Substitutions in a minibinder against a Tenacibaculum PH domain-containing protein

The target is a PH domain-containing protein from Tenacibaculum.

Target sequence: MELNIYNDTENKVIQIRSFKELDMWISHINYITNECDVLAKISSNLIKNRNLRDSLLLMILKNSEILTKLYKVRNETENLNECDDVACNSFYLDEHESTRLLYLKHIETYRVLKQKVLLCLLKK

Starting binder sequence: MSKIIKKLKKIAKILKEKKIKNNSPFAKALKKEIKKQIKALKKSNDPTAKEIMKVLKIILKVLEDN

Predicted complex (target, then binder):
């Protein structure tokens, strides 16, 4: 019983930290989805570059995929507080880290695309 | 989640209005991404996942009809 209470406290702290980071990533993906919409309009109407617009529309689909994964991992993280050993904790921490790397790679891909749009605007 | 669904519906409208050709490199990339996402979403019981999958199927149909 006391081991379960001790594990519950540690697991709850890990869970809270995980939720806060996942919620921050979700908020960021929603933000860049709105940016993709605006950048696509700029690419079409001001730059008149169809390929840039198309790339931004594809990015919105990729944002949808990342959001689905982030919500899935967030739902799975609710089970972390029921872990009773290190292997269980490690499973959720490893999944969270894998998700972080996926998110960071996606953001870098978006940043490169955004920079391309902004550089095209500067050439105008 | 409702914001992304709205943006996905907008994409379907744009593809239809701009008559994006089904065999273009962009259409091929979009279909590949859509099919990948639908496969993953079939594993979910979440109502939001079902709504996203419905919109993705609409986009796929618009591309195939063009």
């Amino acid at each position: 019983m006391e081991l379960n209470i001790y594990n519950d406290t540690e697991n709850k702290v890990i869970q809270i930290r995980s939720f806060k980071e996942l919620d921050m990533w979700i908020s960021h993906i929603n933000y860049i989805t709105n940016e993709c919409d605006v950048l696509a309009k700029i690419s079409s109407n001001l730059i008149k570059n169809r390929n840039l617009r198309d790339s931004l529309l594809l990015m919105i689909l990729k944002n949808s995929e990342i959001l689905t994964k982030l919500y899935k991992v967030r739902n799975e993280t609710e089970n972390l507080n029921e872990c009773d050993d290190v292997a269980c904790n490690s499973f959720y921490l490893d999944e969270h880290e894998s998700t972080r790397l996926l998110y960071l790679k996606h953001i870098e891909t978006y940043r490169v695309l955004k920079q391309k749009v902004l550089l095209c605007l500067l050439k105008k | 989640m409702s914001k992304i669904i709205k943006k996905l519906k907008k994409i379907a409208k744009i593809l239809k209005e701009k008559k994006i050709k089904n065999n273009s490199p962009f259409a091929k990339a979009l279909k590949k991404e859509i099919k990948k996402q639908i496969k993953a979403l079939k594993k979910s019981n979440d109502p939001t996942a079902k709504e996203i999958m419905k919109v993705l199927k609409i986009i796929l149909k618009v591309l195939e009809d063009n």

All structures and binding effects here are model predictions, and experiments might show something different.

In the first round, when Ile11Phe, Phe26Trp and Glu33Lys enter the starting design together, predicted binding declines sharply. In the starting complex, Ile11 on the binder's first helix lies against the target's Leu57 and Ile60. On the second helix, Phe26 covers the target's Asp54 and Leu57, while Glu33 rests on Leu58 and Leu61, close to the like charge of Glu65. The variant cannot be placed reliably on the target, so there are no new contacts to read. Two enlarged side chains may crowd Leu57, but with three substitutions at once, none can be singled out. The starting sequence remains the working design.

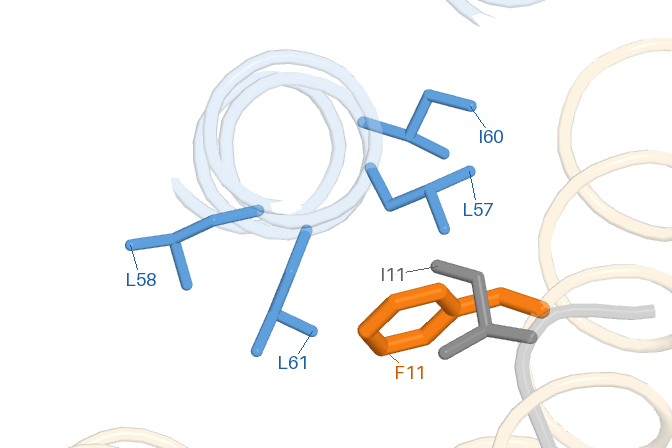
Ile11Phe beside the target's Leu57, Leu58, Ile60 and Leu61, with the old side chain gray, the new one orange and target residues blue. In every panel, a dashed line is a polar contact in that particular model; the text counts only contacts that most of the models share.

Lys36Glu is worth a look next, because it greatly impairs predicted binding. Lys36, on the binder's second helix, forms a salt bridge with the target's Glu65, and reversing its charge leaves the model without a dependable arrangement of the two chains. The likely reason is that an attraction becomes a repulsion, next to a target carboxylate that already has the binder's Glu33 nearby. Lys36 stays.

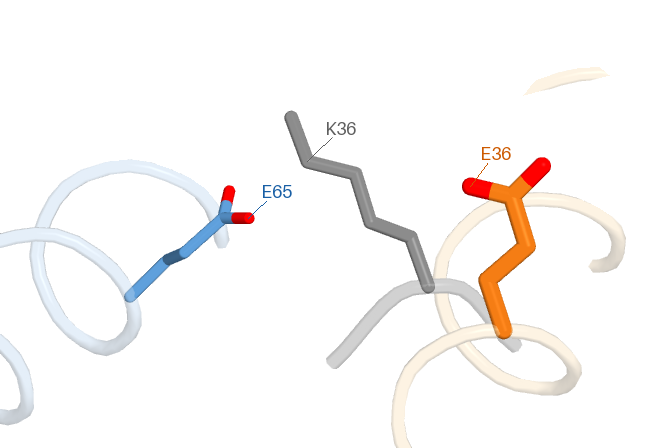
Lys36Glu and the target's Glu65.

Round three, Glu33Gln, gives a large gain in predicted affinity. Glutamine is about the size of glutamate and keeps the contacts with the target's Leu58 and Leu61, but its amide is neutral and can donate a hydrogen bond. It now does so to Glu65, and also lies against Lys62. Trading a repulsion for a hydrogen bond at little steric cost probably accounts for the gain. A turn along the helix, the binder's Gln37 switches its hydrogen bond from the backbone of the target's Leu61 to Ser64. The working design now carries Gln33.

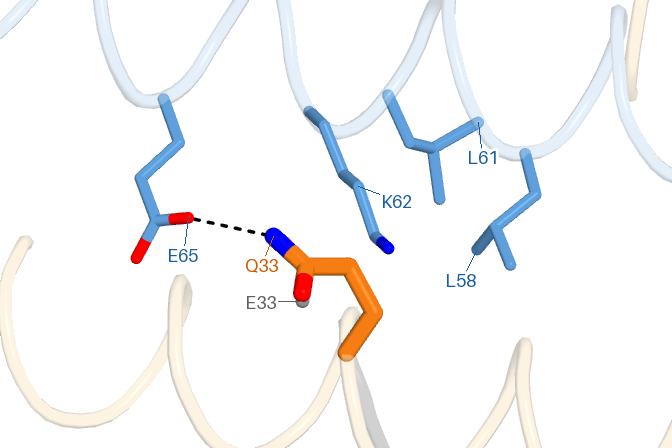
Glu33Gln with the target's Leu58, Leu61, Lys62 and Glu65.

One would expect the Ile34Thr variant to bind about as tightly as the working design. Ile34, on the second helix, sits against the target's Leu61, which the smaller, more polar threonine only grazes. Elsewhere, the binder's Phe26 reaches the target's Leu58, Lys19 makes a backbone hydrogen bond with Arg53, Lys18 no longer sits close to that arginine, and Gln37 regains its bond to the Leu61 backbone. These adjustments may offset the loss, or the isoleucine may contribute little to begin with. The substitution is not kept.

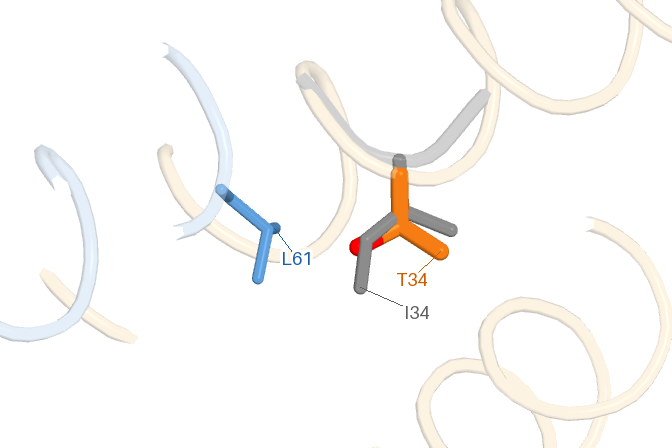
Ile34Thr and the target's Leu61.

For predicted binding, Gln33Met is very harmful. Methionine might seem a natural neighbor for the target's Leu58 and Leu61, but it cannot replace glutamine's hydrogen bond to Glu65, and the model finds no convincing complex. Since neither methionine nor glutamate does as well here, position 33 seems to need a hydrogen-bond donor as well as relief from negative charge. Gln33 stays.

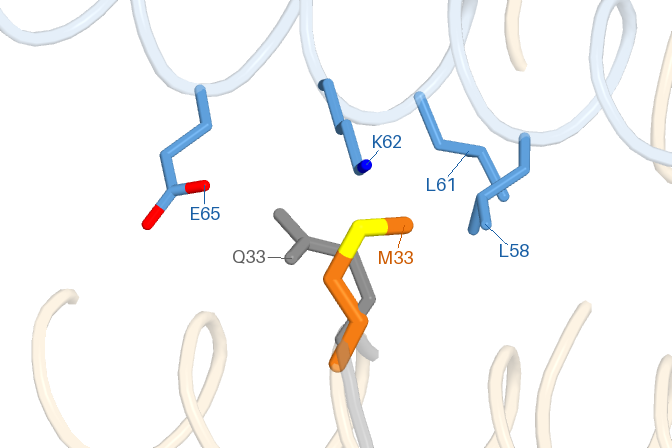
Gln33Met among the target's Leu58, Leu61, Lys62 and Glu65.

When Gln37Glu is introduced in round six, predicted binding holds steady. Like the glutamine, Glu37 hydrogen-bonds to the target's Ser64 and lies along Glu65, although it now brings a like charge close to the latter. The binder's Lys7 also loses touch with the target's Asn34. An acid near Glu65 thus appears more tolerable here than at 33 or 36, perhaps because Ser64 gives it a partner. The working design keeps Gln37.

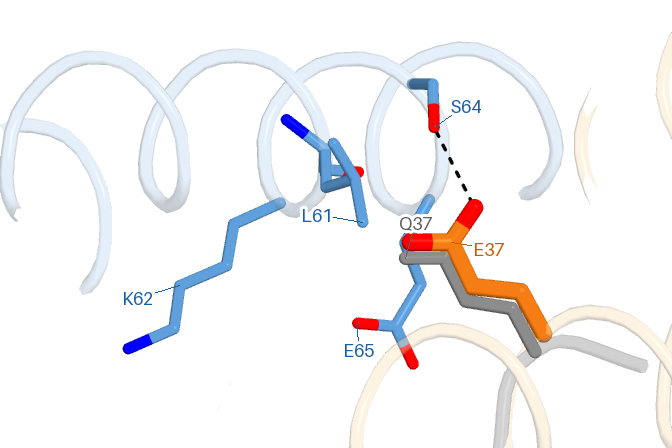
Gln37Glu with the target's Leu61, Lys62, Ser64 and Glu65.

Leu56Trp deserves attention because it severely weakens predicted binding. Leu56 belongs to the binder's third helix and only brushes the target's Leu61, so that slight contact hardly explains the result. The variant has no trustworthy bound structure. An indole may be too large for this spot, disturbing either the binder's own helical packing or its approach to the target. Leucine is retained.

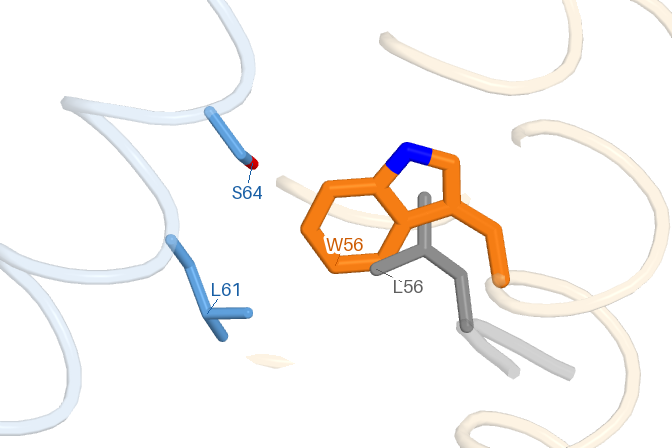
Leu56Trp near the target's Leu61 and Ser64.

Round eight combines Lys18Tyr, Ile20Asn and Gln37Tyr, for a large loss in predicted affinity. In the working design, Lys18 on the first helix sits near the like charge of the target's Arg53, Ile20 in the following loop just skims that arginine, and Gln37 hydrogen-bonds to Ser64. No reliable complex emerges for the variant. A tyrosine at 37 could be hard to fit against the target helix, but the other two substitutions could equally be responsible. All three are dropped.

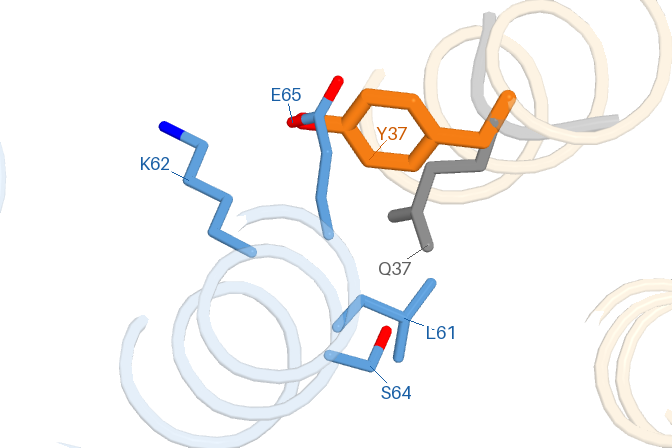
Gln37Tyr, with the variant laid onto the earlier design's pose, beside the target's Leu61, Lys62, Ser64 and Glu65.

One would expect Ile4Asn to bind much more weakly than the working design. Ile4, early in the first helix, nestles among the target's Thr33, Ser64 and Leu67. Asparagine still touches Ser64 and Leu67, and even hydrogen-bonds to the serine, but it loses Thr33. Farther along, the binder's Lys7 leaves the target's Asn34 and Ile11 leaves Leu57, while Gln37 trades Ser64 for the Leu61 backbone. The site seems to value nonpolar bulk above a hydrogen bond, which must also repay the cost of stripping water from the amide. Asparagine is not adopted.

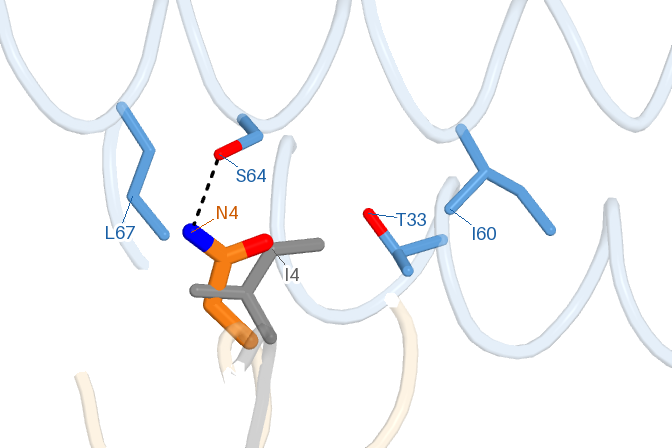
Ile4Asn with the target's Thr33, Ile60, Ser64 and Leu67.

Taken together, Ile4Met, Lys36Leu and Ile52Lys are strongly detrimental to predicted binding. They alter the side chain lying among the target's Thr33, Ser64 and Leu67, remove the salt bridge to Glu65, and put a charge at a third-helix position that lightly touches Thr68. The model cannot settle on a binding mode, and this round alone cannot apportion the damage. The working design is unchanged.

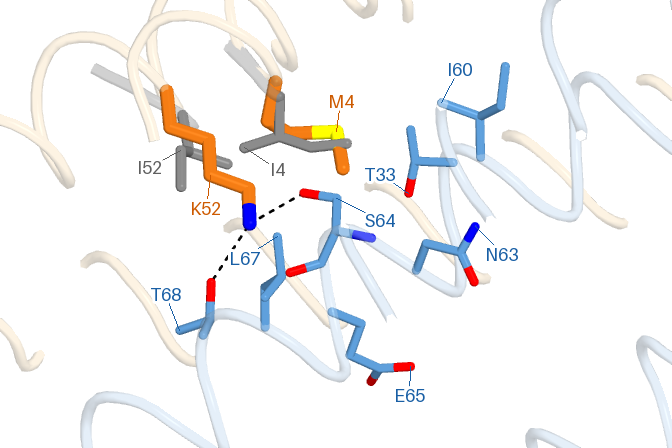
Ile4Met and Ile52Lys with the target's Thr33, Ile60, Asn63, Ser64, Glu65, Leu67 and Thr68.

When Phe26Met is introduced in round eleven, predicted binding falls steeply. The phenyl ring spans the target's Asp54 and Leu57, whereas methionine keeps only Asp54. At the far end of the interface, the binder's Ile4 loses the target's Thr33, and in between Gln37 picks up the Leu61 backbone. A broad, rigid ring presumably covers Leu57 and steadies the binder in a way that a slender, flexible chain cannot. Phe26 stays.

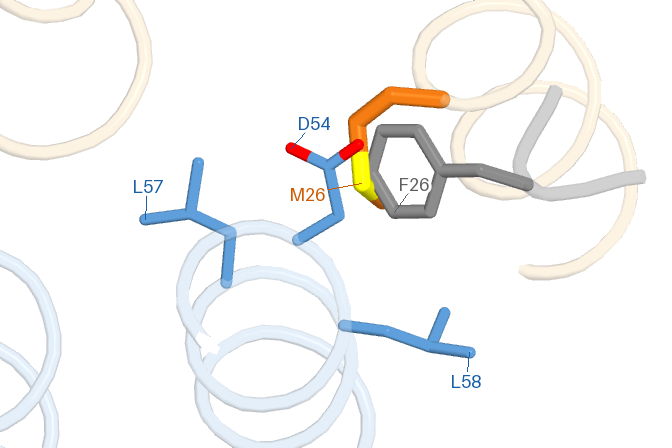
Phe26Met by the target's Asp54, Leu57 and Leu58.

Lys7Arg is instructive because it markedly impairs predicted binding. Lys7, on the first helix, lies against the target's Thr33 and Asn34 and forms a salt bridge with Asp37. Arginine keeps Thr33 and the salt bridge, and hydrogen-bonds to Asn34, so the local contacts do not explain the loss. However, the binder's Ile4 parts from the target's Thr33 and Ile11 from Leu57, which suggests that the longer side chain nudges the helix out of position. Lysine is retained.

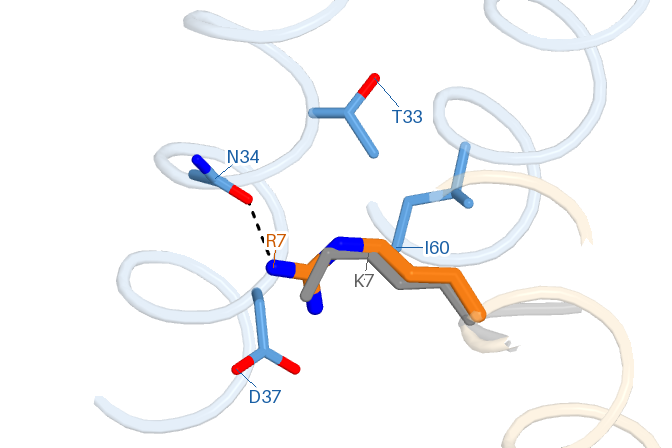
Lys7Arg with the target's Thr33, Asn34, Asp37 and Ile60.

Round thirteen tries Ile4Met alone and yields a clear gain in predicted affinity. Methionine keeps isoleucine's contacts with the target's Thr33, Ser64 and Leu67 and extends to Asn63. The binder's Lys7 gains a hydrogen bond to the target's Asn34, although Ile11 slips off Leu57. A longer, unbranched nonpolar chain appears to fill this site better, consistent with the poor showing of asparagine. The loss in round ten therefore probably came from Lys36Leu, Ile52Lys or the combination. Met4 joins the working design.

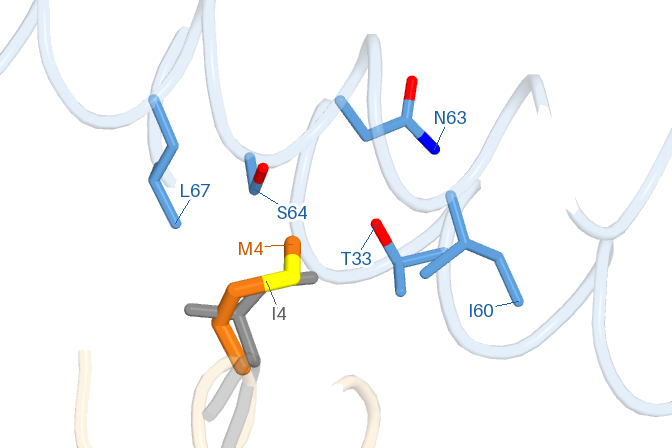
Ile4Met with the target's Thr33, Ile60, Asn63, Ser64 and Leu67.

With Lys18Glu, Gln37Asn and Lys43Ala added, one would expect plainly tighter binding. Where Lys18 faced the like charge of the target's Arg53, Glu18 forms salt bridges with Arg50 and Arg53. The shorter Asn37 hydrogen-bonds to the Leu61 backbone in place of Ser64 and stays against Glu65. Late in the second helix, Ala43 meets the target's Lys72, where Lys43 had no stable contact.

The surrounding contacts shift too. The binder's Ile11 returns to Leu57, Ala29 meets Leu58 and Ala40 meets Thr68, while Met1 and Met4 let go of Leu67 and Leu8 of Ser64. The charge reversal at 18 is an appealing explanation, but it is not tested alone, so the gain belongs to the set. All three are carried forward.

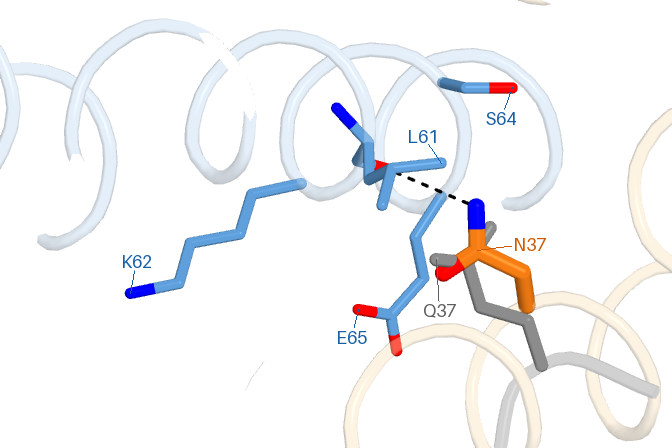
Gln37Asn with the target's Leu61, Lys62, Ser64 and Glu65.

For predicted binding, the combination of Phe26Trp, Ile34Trp and Lys36Leu is very damaging. In the working design, Phe26 covers the target's Asp54 and Leu57, Ile34 touches Leu61, and Lys36 by now makes only glancing contact with Glu65. The variant's position on the target is uncertain. Two indoles may overfill this face of the second helix. Phe26Trp and Lys36Leu have each appeared in another unfavorable combination, but never alone, so neither can be blamed individually. None of the three is kept.

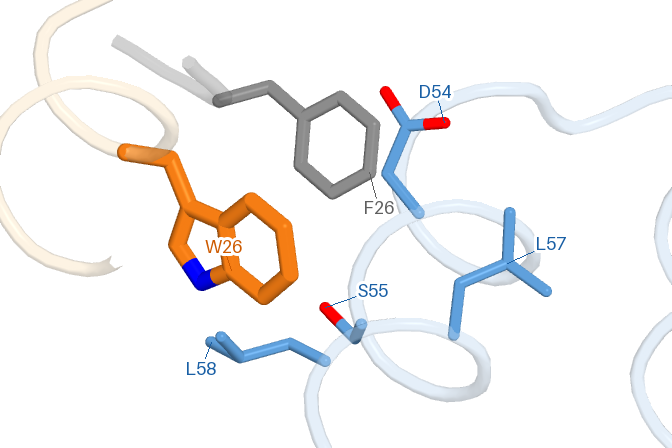
Phe26Trp, with the variant laid onto the earlier design's pose, near the target's Asp54, Ser55, Leu57 and Leu58.

When Ala43Gly is introduced, predicted binding is essentially unchanged. Removing the methyl group ends this position's contact with the target's Lys72, but the binder's Ala40 makes a backbone hydrogen bond with that lysine, and Met1 returns to Leu67. The alanine contact seems minor or easily replaced. The working design keeps Ala43.

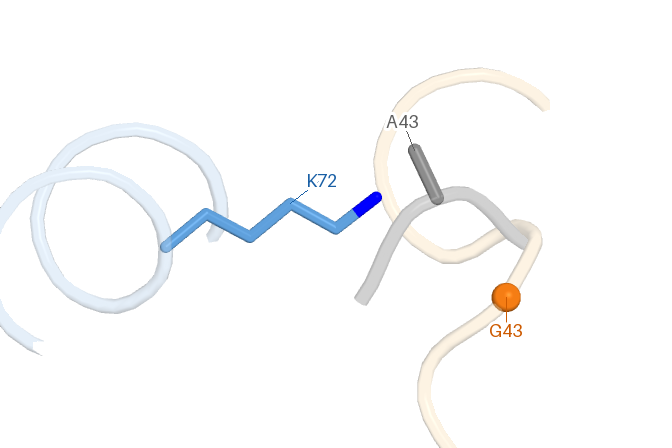
Ala43Gly and the target's Lys72.

Lys7His is worth examining because it leaves predicted binding about where it is. Histidine keeps the contact with the target's Thr33 and the hydrogen bond to Asn34, and lies against Asp37 without forming lysine's salt bridge. The binder's Met1 again reaches Leu67. Since arginine keeps the salt bridge and does badly, fit may matter more than charge at position 7. Lysine stays.

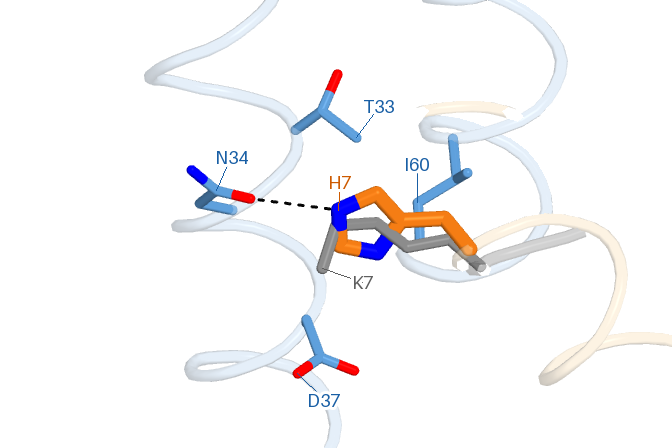
Lys7His with the target's Thr33, Asn34, Asp37 and Ile60.

The best design overall is the one from round fourteen, carrying Ile4Met, Lys18Glu, Glu33Gln, Gln37Asn and Lys43Ala. It is predicted to bind much better than the starting design, and its interface is modelled with confidence.

Final binder sequence: MSKMIKKLKKIAKILKEEKIKNNSPFAKALKKQIKKNIKALKASNDPTAKEIMKVLKIILKVLEDN

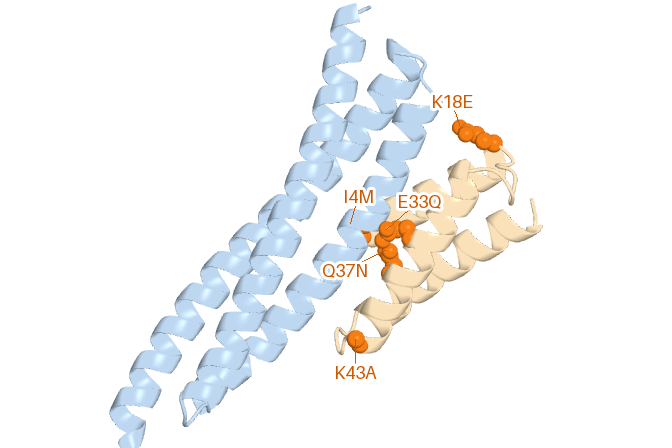
The whole final complex, with the target pale blue, the binder pale orange and the side chains that differ from the start as orange spheres.

The predictions favor a binder that covers the target's Leu57, Leu58, Ile60 and Leu61 with nonpolar side chains from its first two helices, here Leu8, Ile11, Ile14, Phe26, Ala29, Leu30 and Ile34. Among those varied singly, position 26 prefers phenylalanine to methionine, while 34 tolerates threonine. Position 4 does best with a long nonpolar chain, methionine, reaching the target's Thr33, Asn63 and Ser64.

Around this patch, the predictions favor well-fitted polar groups: glutamine at 33 to donate a hydrogen bond to the target's Glu65, lysine or histidine at 7 beside Asn34 and Asp37, and a modest polar side chain at 37 for Ser64 or the Leu61 backbone. Glutamate at 18, facing Arg50 and Arg53, is supported only as part of a set, along with Asn37 and Ala43. The predictions disfavor glutamate at 33 or 36, methionine at 33, asparagine at 4, arginine at 7 and tryptophan at 56. Every variant that introduces a tryptophan or tyrosine fares much worse, so added aromatic bulk calls for caution, although only Leu56Trp tests it in isolation.